Engineer: The target is a DUF4258 domain-containing protein from a Campylobacterota bacterium, possibly just one domain of it, and the binder is a nanobody.

Target sequence: MIKFTRHSLERMNNRGISKEMIMLTIQYGENIKDKIILNCKIIKNILTKVNVEMKSKLLKLLDKGGITVVMADDASIITVYNCNR

Starting design: QVQLQESGGGLVQAGGSLRLSCAASGSTSSIRSMGWYRQAPGKQRELVAVIFEKLTIYADSVKGRFTISRDNAKNTVYLQMDSLRPEDTAVYYCNAPAPRGYAEEYWGQGTQVTVSS

Folding the sequences together gives this model.
Amino acid sequence: MIKFTRHSLERMNNRGISKEMIMLTIQYGENIKDKIILNCKIIKNILTKVNVEMKSKLLKLLDKGGITVVMADDASIITVYNCNR
Amino acid sequence: QVQLQESGGGLVQAGGSLRLSCAASGSTSSIRSMGWYRQAPGKQRELVAVIFEKLTIYADSVKGRFTISRDNAKNTVYLQMDSLRPEDTAVYYCNAPAPRGYAEEYWGQGTQVTVSS
């Protein structure tokens, strides 16, 4: 089960990152080592391949410049941040 | 190249349980994550649960009541729904987006869940 640290919850709140955005990042993002990355390039690539409702959700993520989720070995989400481009 | 089929929906009384299944067929080796979404009448489709390999995450509205699991031998993802409430009434969809550089995301046709009070 994925857990949120106090630090990650503070980062989400301060940056207007919803739990749904994190869940979408985990589902659609690319896993590289301890990170799951859903950057603007990845979002743009999948926007033409999803239905209208999903496109709307992904456009909100694109407006934020994408999201990277950093995970610990115990599946805790250590931090989240907006990634650019 | 991948087909998804949801099943297990139905009518259940509040407090009851249902187990949804999402069977994948075709070229399933490229599927790394599966998600369950739901859409109530007049509302947008919302993400309910995601499984990525063995990691799971849930929407706050269902956490502690719903459990997503995966049976790789059957290429099937499950959503165990316990302590059902009338607000859980929706069409439930499974989804399997391909990794970056792969073809398209895959959606099932949906299964109706109706929770009566």

How does the nanobody sit?

Analyst: All structures and binding effects here are predictions; none are measured. Numbering is sequential along each chain, with no antibody scheme.

The binder's Ser33, Tyr37 and Asn95 hydrogen-bond to Gln27, on a target helix. CDR2 and framework Leu47 cover a hydrophobic patch including the target's Ile2, Met23 and Ile26, while CDR3 lies around target Tyr28. Framework Arg45 and Asp60 form salt bridges with the target's Glu53 and Lys19, respectively.

Engineer: Imagine a mutant differing only by A59G, R100L and G101Y. How would its affinity compare?

Analyst: Much lower, by prediction, so the start remains our working design. In CDR3, Arg100 forms a salt bridge with target Glu30, which leucine cannot make. Ala59 and Gly101 only graze the target. The mutant has no reliable pose, and no single substitution can be blamed.

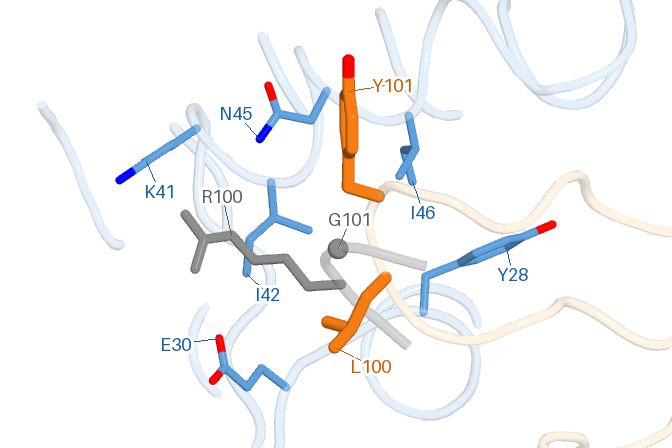
R100L and G101Y near target Glu30, Lys41 and Asn45, with old side chains gray, new ones orange and target residues blue. Throughout, dashed lines are the polar contacts of just the one model drawn; the text follows the consensus of the predictions, so the two can differ.

Engineer: Do M34V, P99R and Y102G together weaken or strengthen binding?

Analyst: They are predicted to strengthen it, and this becomes the working design. Position 34 in CDR1 still just brushes target Gln27, position 99 has no steady contact before or after, and Gly102 loses the tyrosine's backbone hydrogen bond to target Lys49. The gains lie elsewhere: binder Ser33 adds a hydrogen bond to Gln27, and binder Val50 and Phe52 reach target Ile26 and Ile36, respectively. Perhaps the loops settle better, but the credit cannot be divided.

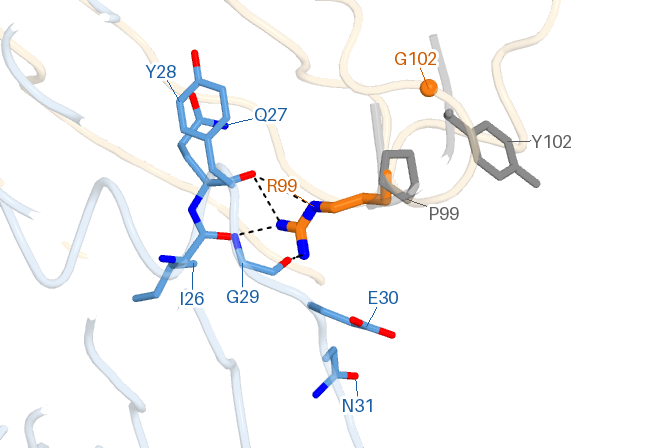
P99R and Y102G beside the target stretch from Ile26 to Asn31.

Engineer: Does R99E raise, lower or preserve binding?

Analyst: It preserves predicted binding, and we keep Arg99. Neither side chain holds a steady target contact here, which may be why this CDR3 position tolerates a charge reversal.

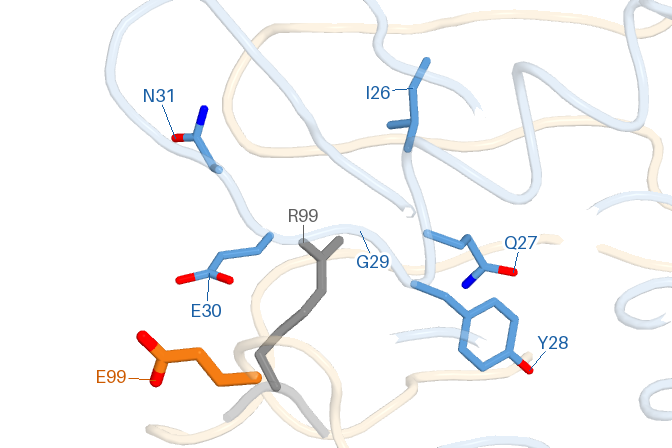
R99E near target Gln27, Tyr28 and Glu30.

Engineer: Tighter or looser after S33N, P97Q and E105Q?

Analyst: Far looser in the prediction, so we drop them. Ser33 hydrogen-bonds to target Gln27, Pro97 rests against Gln27 and Tyr28, and Glu105 hydrogen-bonds to Tyr28. The mutant cannot be placed confidently. Amides can still hydrogen-bond, so size, charge or loop shape may matter.

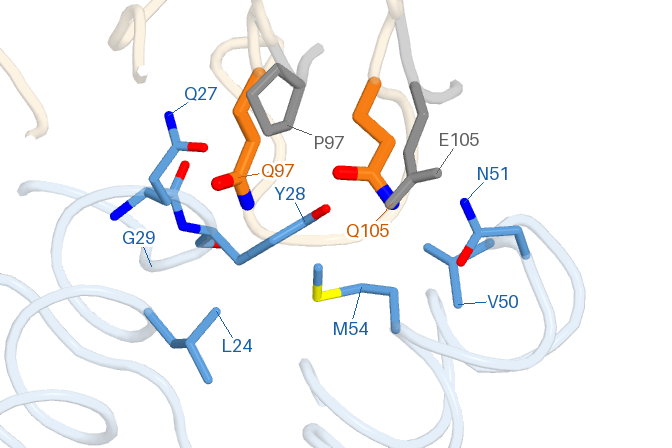
E105Q and P97Q overlaid on the working design's pose, near target Gln27 and Tyr28.

Engineer: Would you rate S33Y positive, negative or null for affinity?

Analyst: Strongly negative, by prediction, and Ser33 stays. This small CDR1 residue hydrogen-bonds to target Gln27, including its backbone. Tyrosine yields no dependable pose, plausibly because its ring needs more room and carries the hydroxyl too far out.

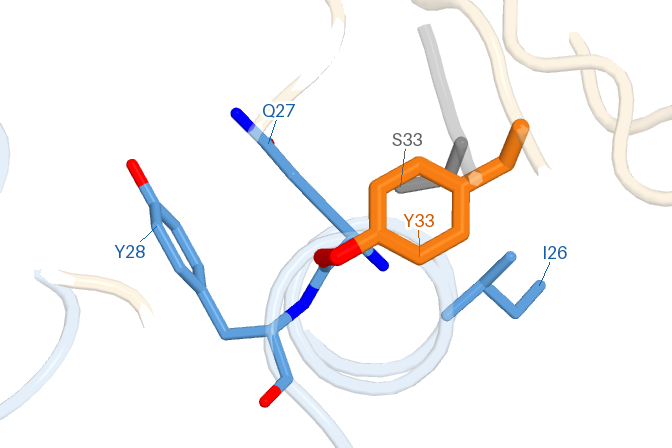
S33Y beside target Ile26, Gln27 and Tyr28.

Engineer: Suppose the only difference is S33V. How does affinity compare?

Analyst: The computed affinity is much lower, with no convincing pose, so we keep serine. Valine is fairly small, but it is branched and lacks a hydroxyl for target Gln27. Together with tyrosine, that suggests the site needs both compactness and hydrogen bonding.

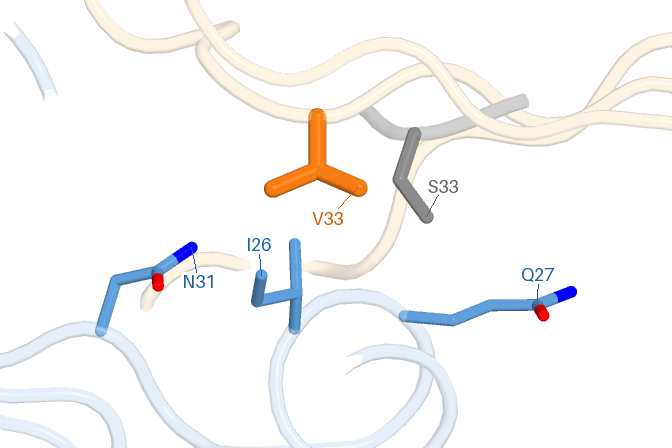
S33V near target Ile26, Gln27 and Asn31.

Engineer: Do Y58W, R100Y and E105Y weaken or strengthen binding?

Analyst: They weaken modelled binding and are not kept. Trp58 in CDR2 retains the backbone hydrogen bond to target Lys19 and adds contact with Met1. Position 100 moves from target Glu30 to Ile42. Tyr105 lies against target Tyr28 and Ile46 but loses glutamate's hydrogen bond to Tyr28. The new hydrophobic contacts apparently fail to repay the losses.

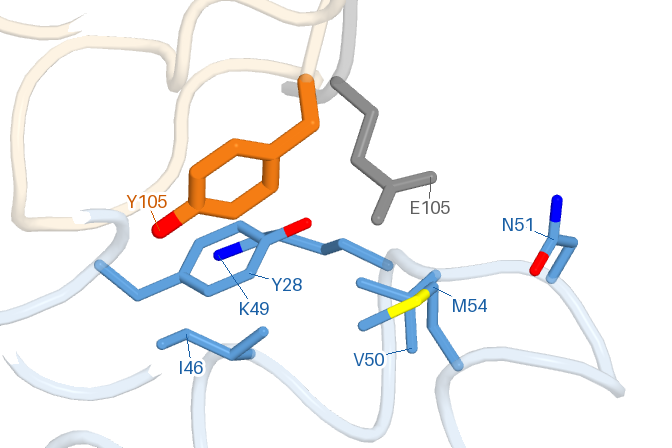
E105Y among target Tyr28, Ile46 and Val50.

Engineer: Do G35N, L55H and R99Y raise, lower or preserve binding?

Analyst: They lower it sharply in the prediction, so the working design stands. Asn35 gains a hydrogen bond to target Gln27, though Ser33 loses one, and Tyr99 gains a backbone hydrogen bond to target Lys49. In CDR2, Leu55 touches the target's Ile2, Ile26, Met71 and Ala75, whereas histidine keeps only Ala75. A polar ring may suit that greasy patch poorly, though its effect isn't isolated.

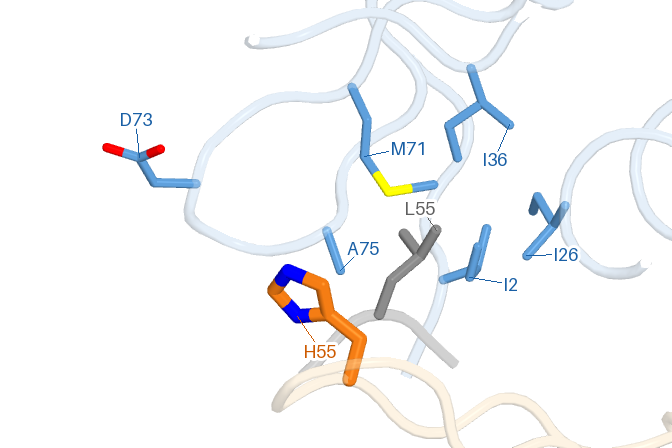
L55H near target Ile2, Ile26, Met71 and Ala75.

Engineer: Tighter or looser with E105A?

Analyst: Looser, as computed, and Glu105 stays. The CDR3 glutamate hydrogen-bonds to target Tyr28 and lies against both that residue and target Val50. Alanine makes no lasting contact, so the longer, polar side chain seems to contribute.

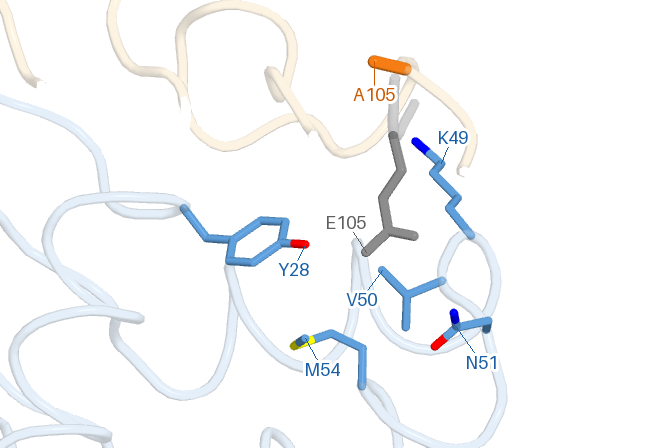
E105A near target Tyr28 and Val50.

Engineer: How do S33Q, G35N and T56W rate for affinity?

Analyst: Very negative in the model, so none is kept. Ser33 and Gly35 both adjoin target Gln27, while Thr56 in CDR2 pairs backbone to backbone with target Ile2. All three grow, and no trustworthy pose emerges. Crowding is plausible, but I can't locate it.

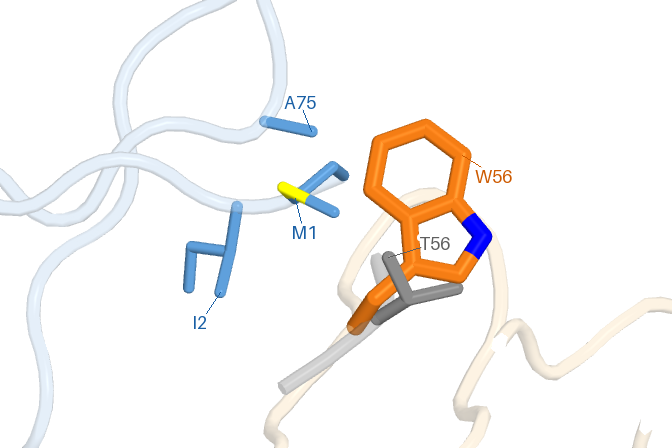
T56W overlaid on the working design's pose, beside target Met1, Ile2 and Ala75.

Engineer: Picture a version with V50H, P97I and E105Y. How would it compare?

Analyst: Its expected affinity is far lower, and we set it aside. Binder Val50 nestles against target Met23, Ile26 and Gln27, where histidine would be bulkier and more polar. The mutant also gives up Pro97's rigid ring and Glu105's carboxylate beside target Tyr28. Without a reliable pose, these explanations remain guesses.

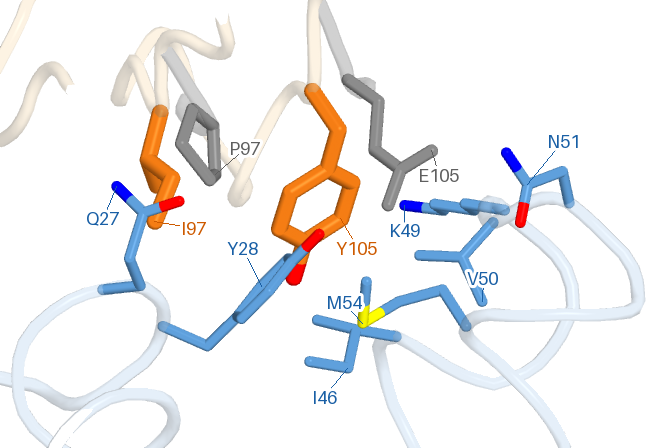
E105Y and P97I overlaid on the working design's pose, around target Gln27 and Tyr28.

Engineer: Do S33N, F52Y and Y58R weaken or strengthen binding?

Analyst: They are predicted to weaken it greatly, so nothing carries forward. Phe52 sits against target Ile26, Asn31 and Ile36, and Tyr58's backbone bonds to target Lys19. The mutant has no settled pose. Losing Ser33's fit at Gln27 could suffice, so this says little about the other substitutions.

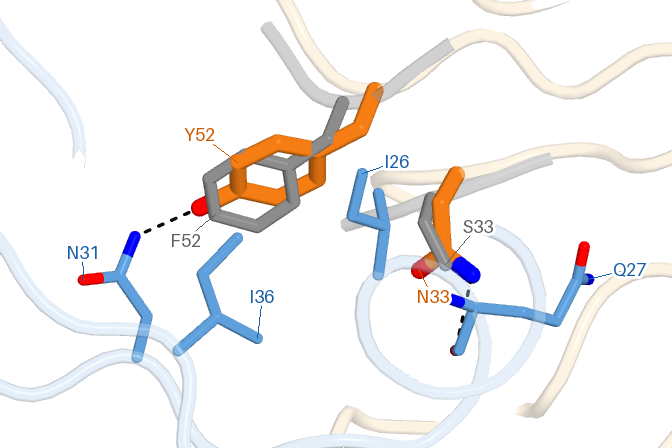
F52Y and S33N near target Ile26, Gln27, Asn31 and Ile36.

Engineer: Does E105R raise, lower or preserve binding?

Analyst: It lowers computed binding drastically, with no credible pose, and glutamate remains. Arginine cannot accept a hydrogen bond from target Tyr28, and brings bulk and positive charge near target Lys49. That may be why it fares worse than alanine.

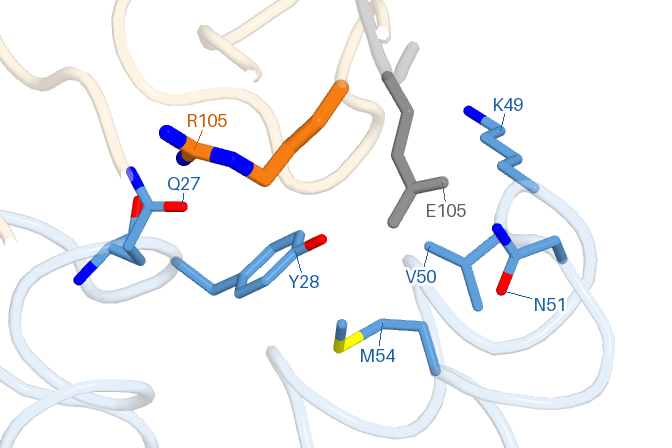
E105R overlaid on the working design's pose, near target Tyr28, Lys49 and Val50.

Engineer: Tighter or looser after G35I?

Analyst: Much looser, the model predicts, so Gly35 stays. This CDR1 glycine only skims target Gln27, yet isoleucine leaves the complex without a dependable pose. Having no side chain probably leaves room for Gln27 and its partners.

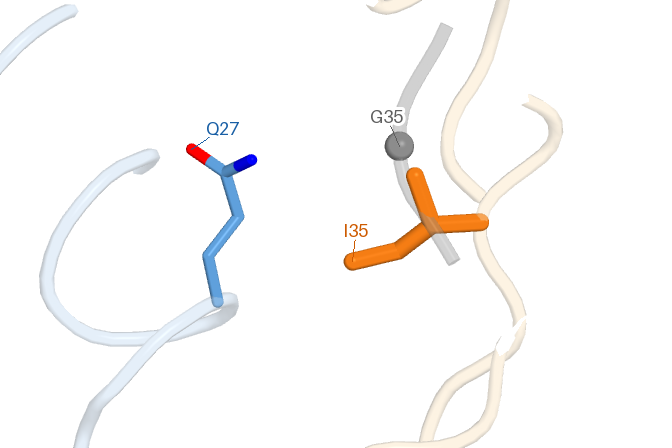
G35I beside target Gln27.

Engineer: Is F52R positive, negative or null for affinity?

Analyst: Strongly positive in the prediction, and it joins the working design. Phenylalanine at this CDR2 position simply rests against target Ile26, Asn31 and Ile36. Arginine keeps contact with both isoleucines and hydrogen-bonds to Asn31 and the backbones of Ile26 and Gly29. Its long stem likely suits the hydrophobic surface while its tip satisfies exposed carbonyls where the helix ends. Binder Ala98 also reaches target Lys49, although Ser33 gives up one hydrogen bond to Gln27.

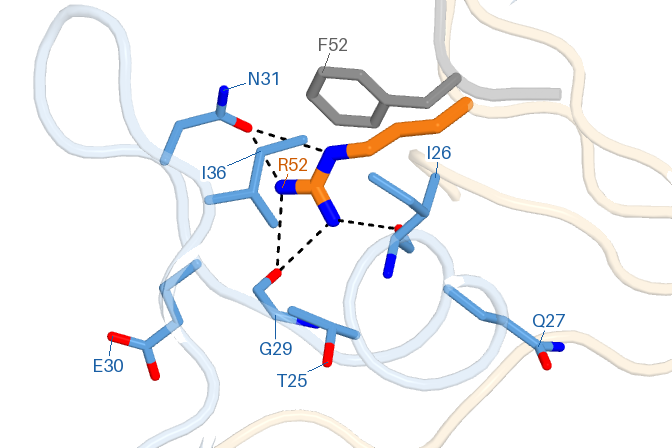
F52R among target Ile26, Gly29, Asn31 and Ile36.

Engineer: Imagine adding R32P, R52N and N95S to that. How would affinity compare?

Analyst: Far lower, as modelled, so we keep the working design. Asn52 still touches target Ile26 but loses arginine's hydrogen bonds, probably for lack of reach. Pro32 loses a glancing contact with target Asn31, and Ser95 bonds to Gln27 through backbone in place of asparagine's side-chain bond. Position 52 is a likely contributor, but isn't tested alone.

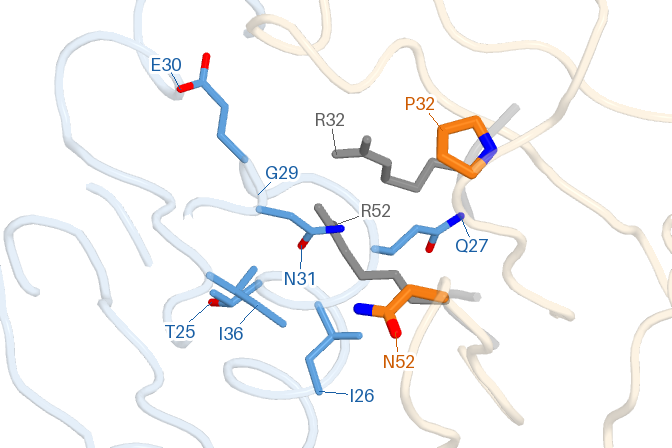
R52N and R32P near target Ile26, Gly29 and Asn31.

Engineer: Do R52L, P97E and R100I weaken or strengthen binding?

Analyst: They severely weaken predicted binding and are discarded. Leucine cannot reproduce Arg52's hydrogen bonds, glutamate replaces Pro97's ring against target Gln27 and Tyr28, and isoleucine cannot form Arg100's salt bridge with target Glu30. No reliable pose remains to separate those effects.

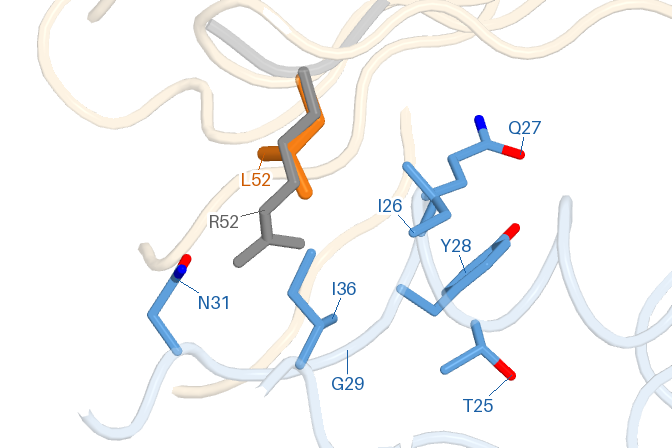
R52L overlaid on the working design's pose, near target Ile26, Gly29 and Asn31.

Engineer: Which design comes out best overall?

Analyst: The one carrying M34V, F52R, P99R and Y102G, predicted to bind far better than the start.

Final design: QVQLQESGGGLVQAGGSLRLSCAASGSTSSIRSVGWYRQAPGKQRELVAVIREKLTIYADSVKGRFTISRDNAKNTVYLQMDSLRPEDTAVYYCNAPARRGGAEEYWGQGTQVTVSS

Its modelled interface is confident. Here Arg99 also hydrogen-bonds to the target backbone from Gln27 to Gly29, though its apparent indifference to charge before F52R leaves its value uncertain.

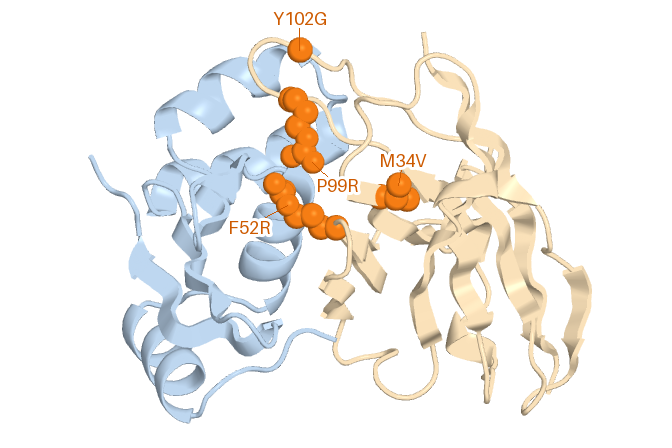
The whole final complex, with the target pale blue, the binder pale orange and side chains that differ from the start as orange spheres.

Engineer: So what does this target want from a binder?

Analyst: The predictions favor a close fit around the target's Ile26 to Asn31. Single substitutions give the clearest guidance for the binder: arginine at 52 to reach backbone carbonyls, a small hydroxyl at 33 and glycine at 35 beside target Gln27, and glutamate at 105 for target Tyr28.

Less directly, they favor keeping the binder's hydrophobic Leu47, Val50, Leu55 and Ile57 over the patch around target Ile2, Met23 and Ile26. The same goes for binder Tyr37 and Asn95 at Gln27, Pro97 against Tyr28, and the salt bridges from Arg45, Asp60 and Arg100.

They argue against bulk at 33 or 35, positive charge at 105, and combinations that trade well-placed hydrogen bonds for hydrophobic contact or put polar groups on the greasy patch.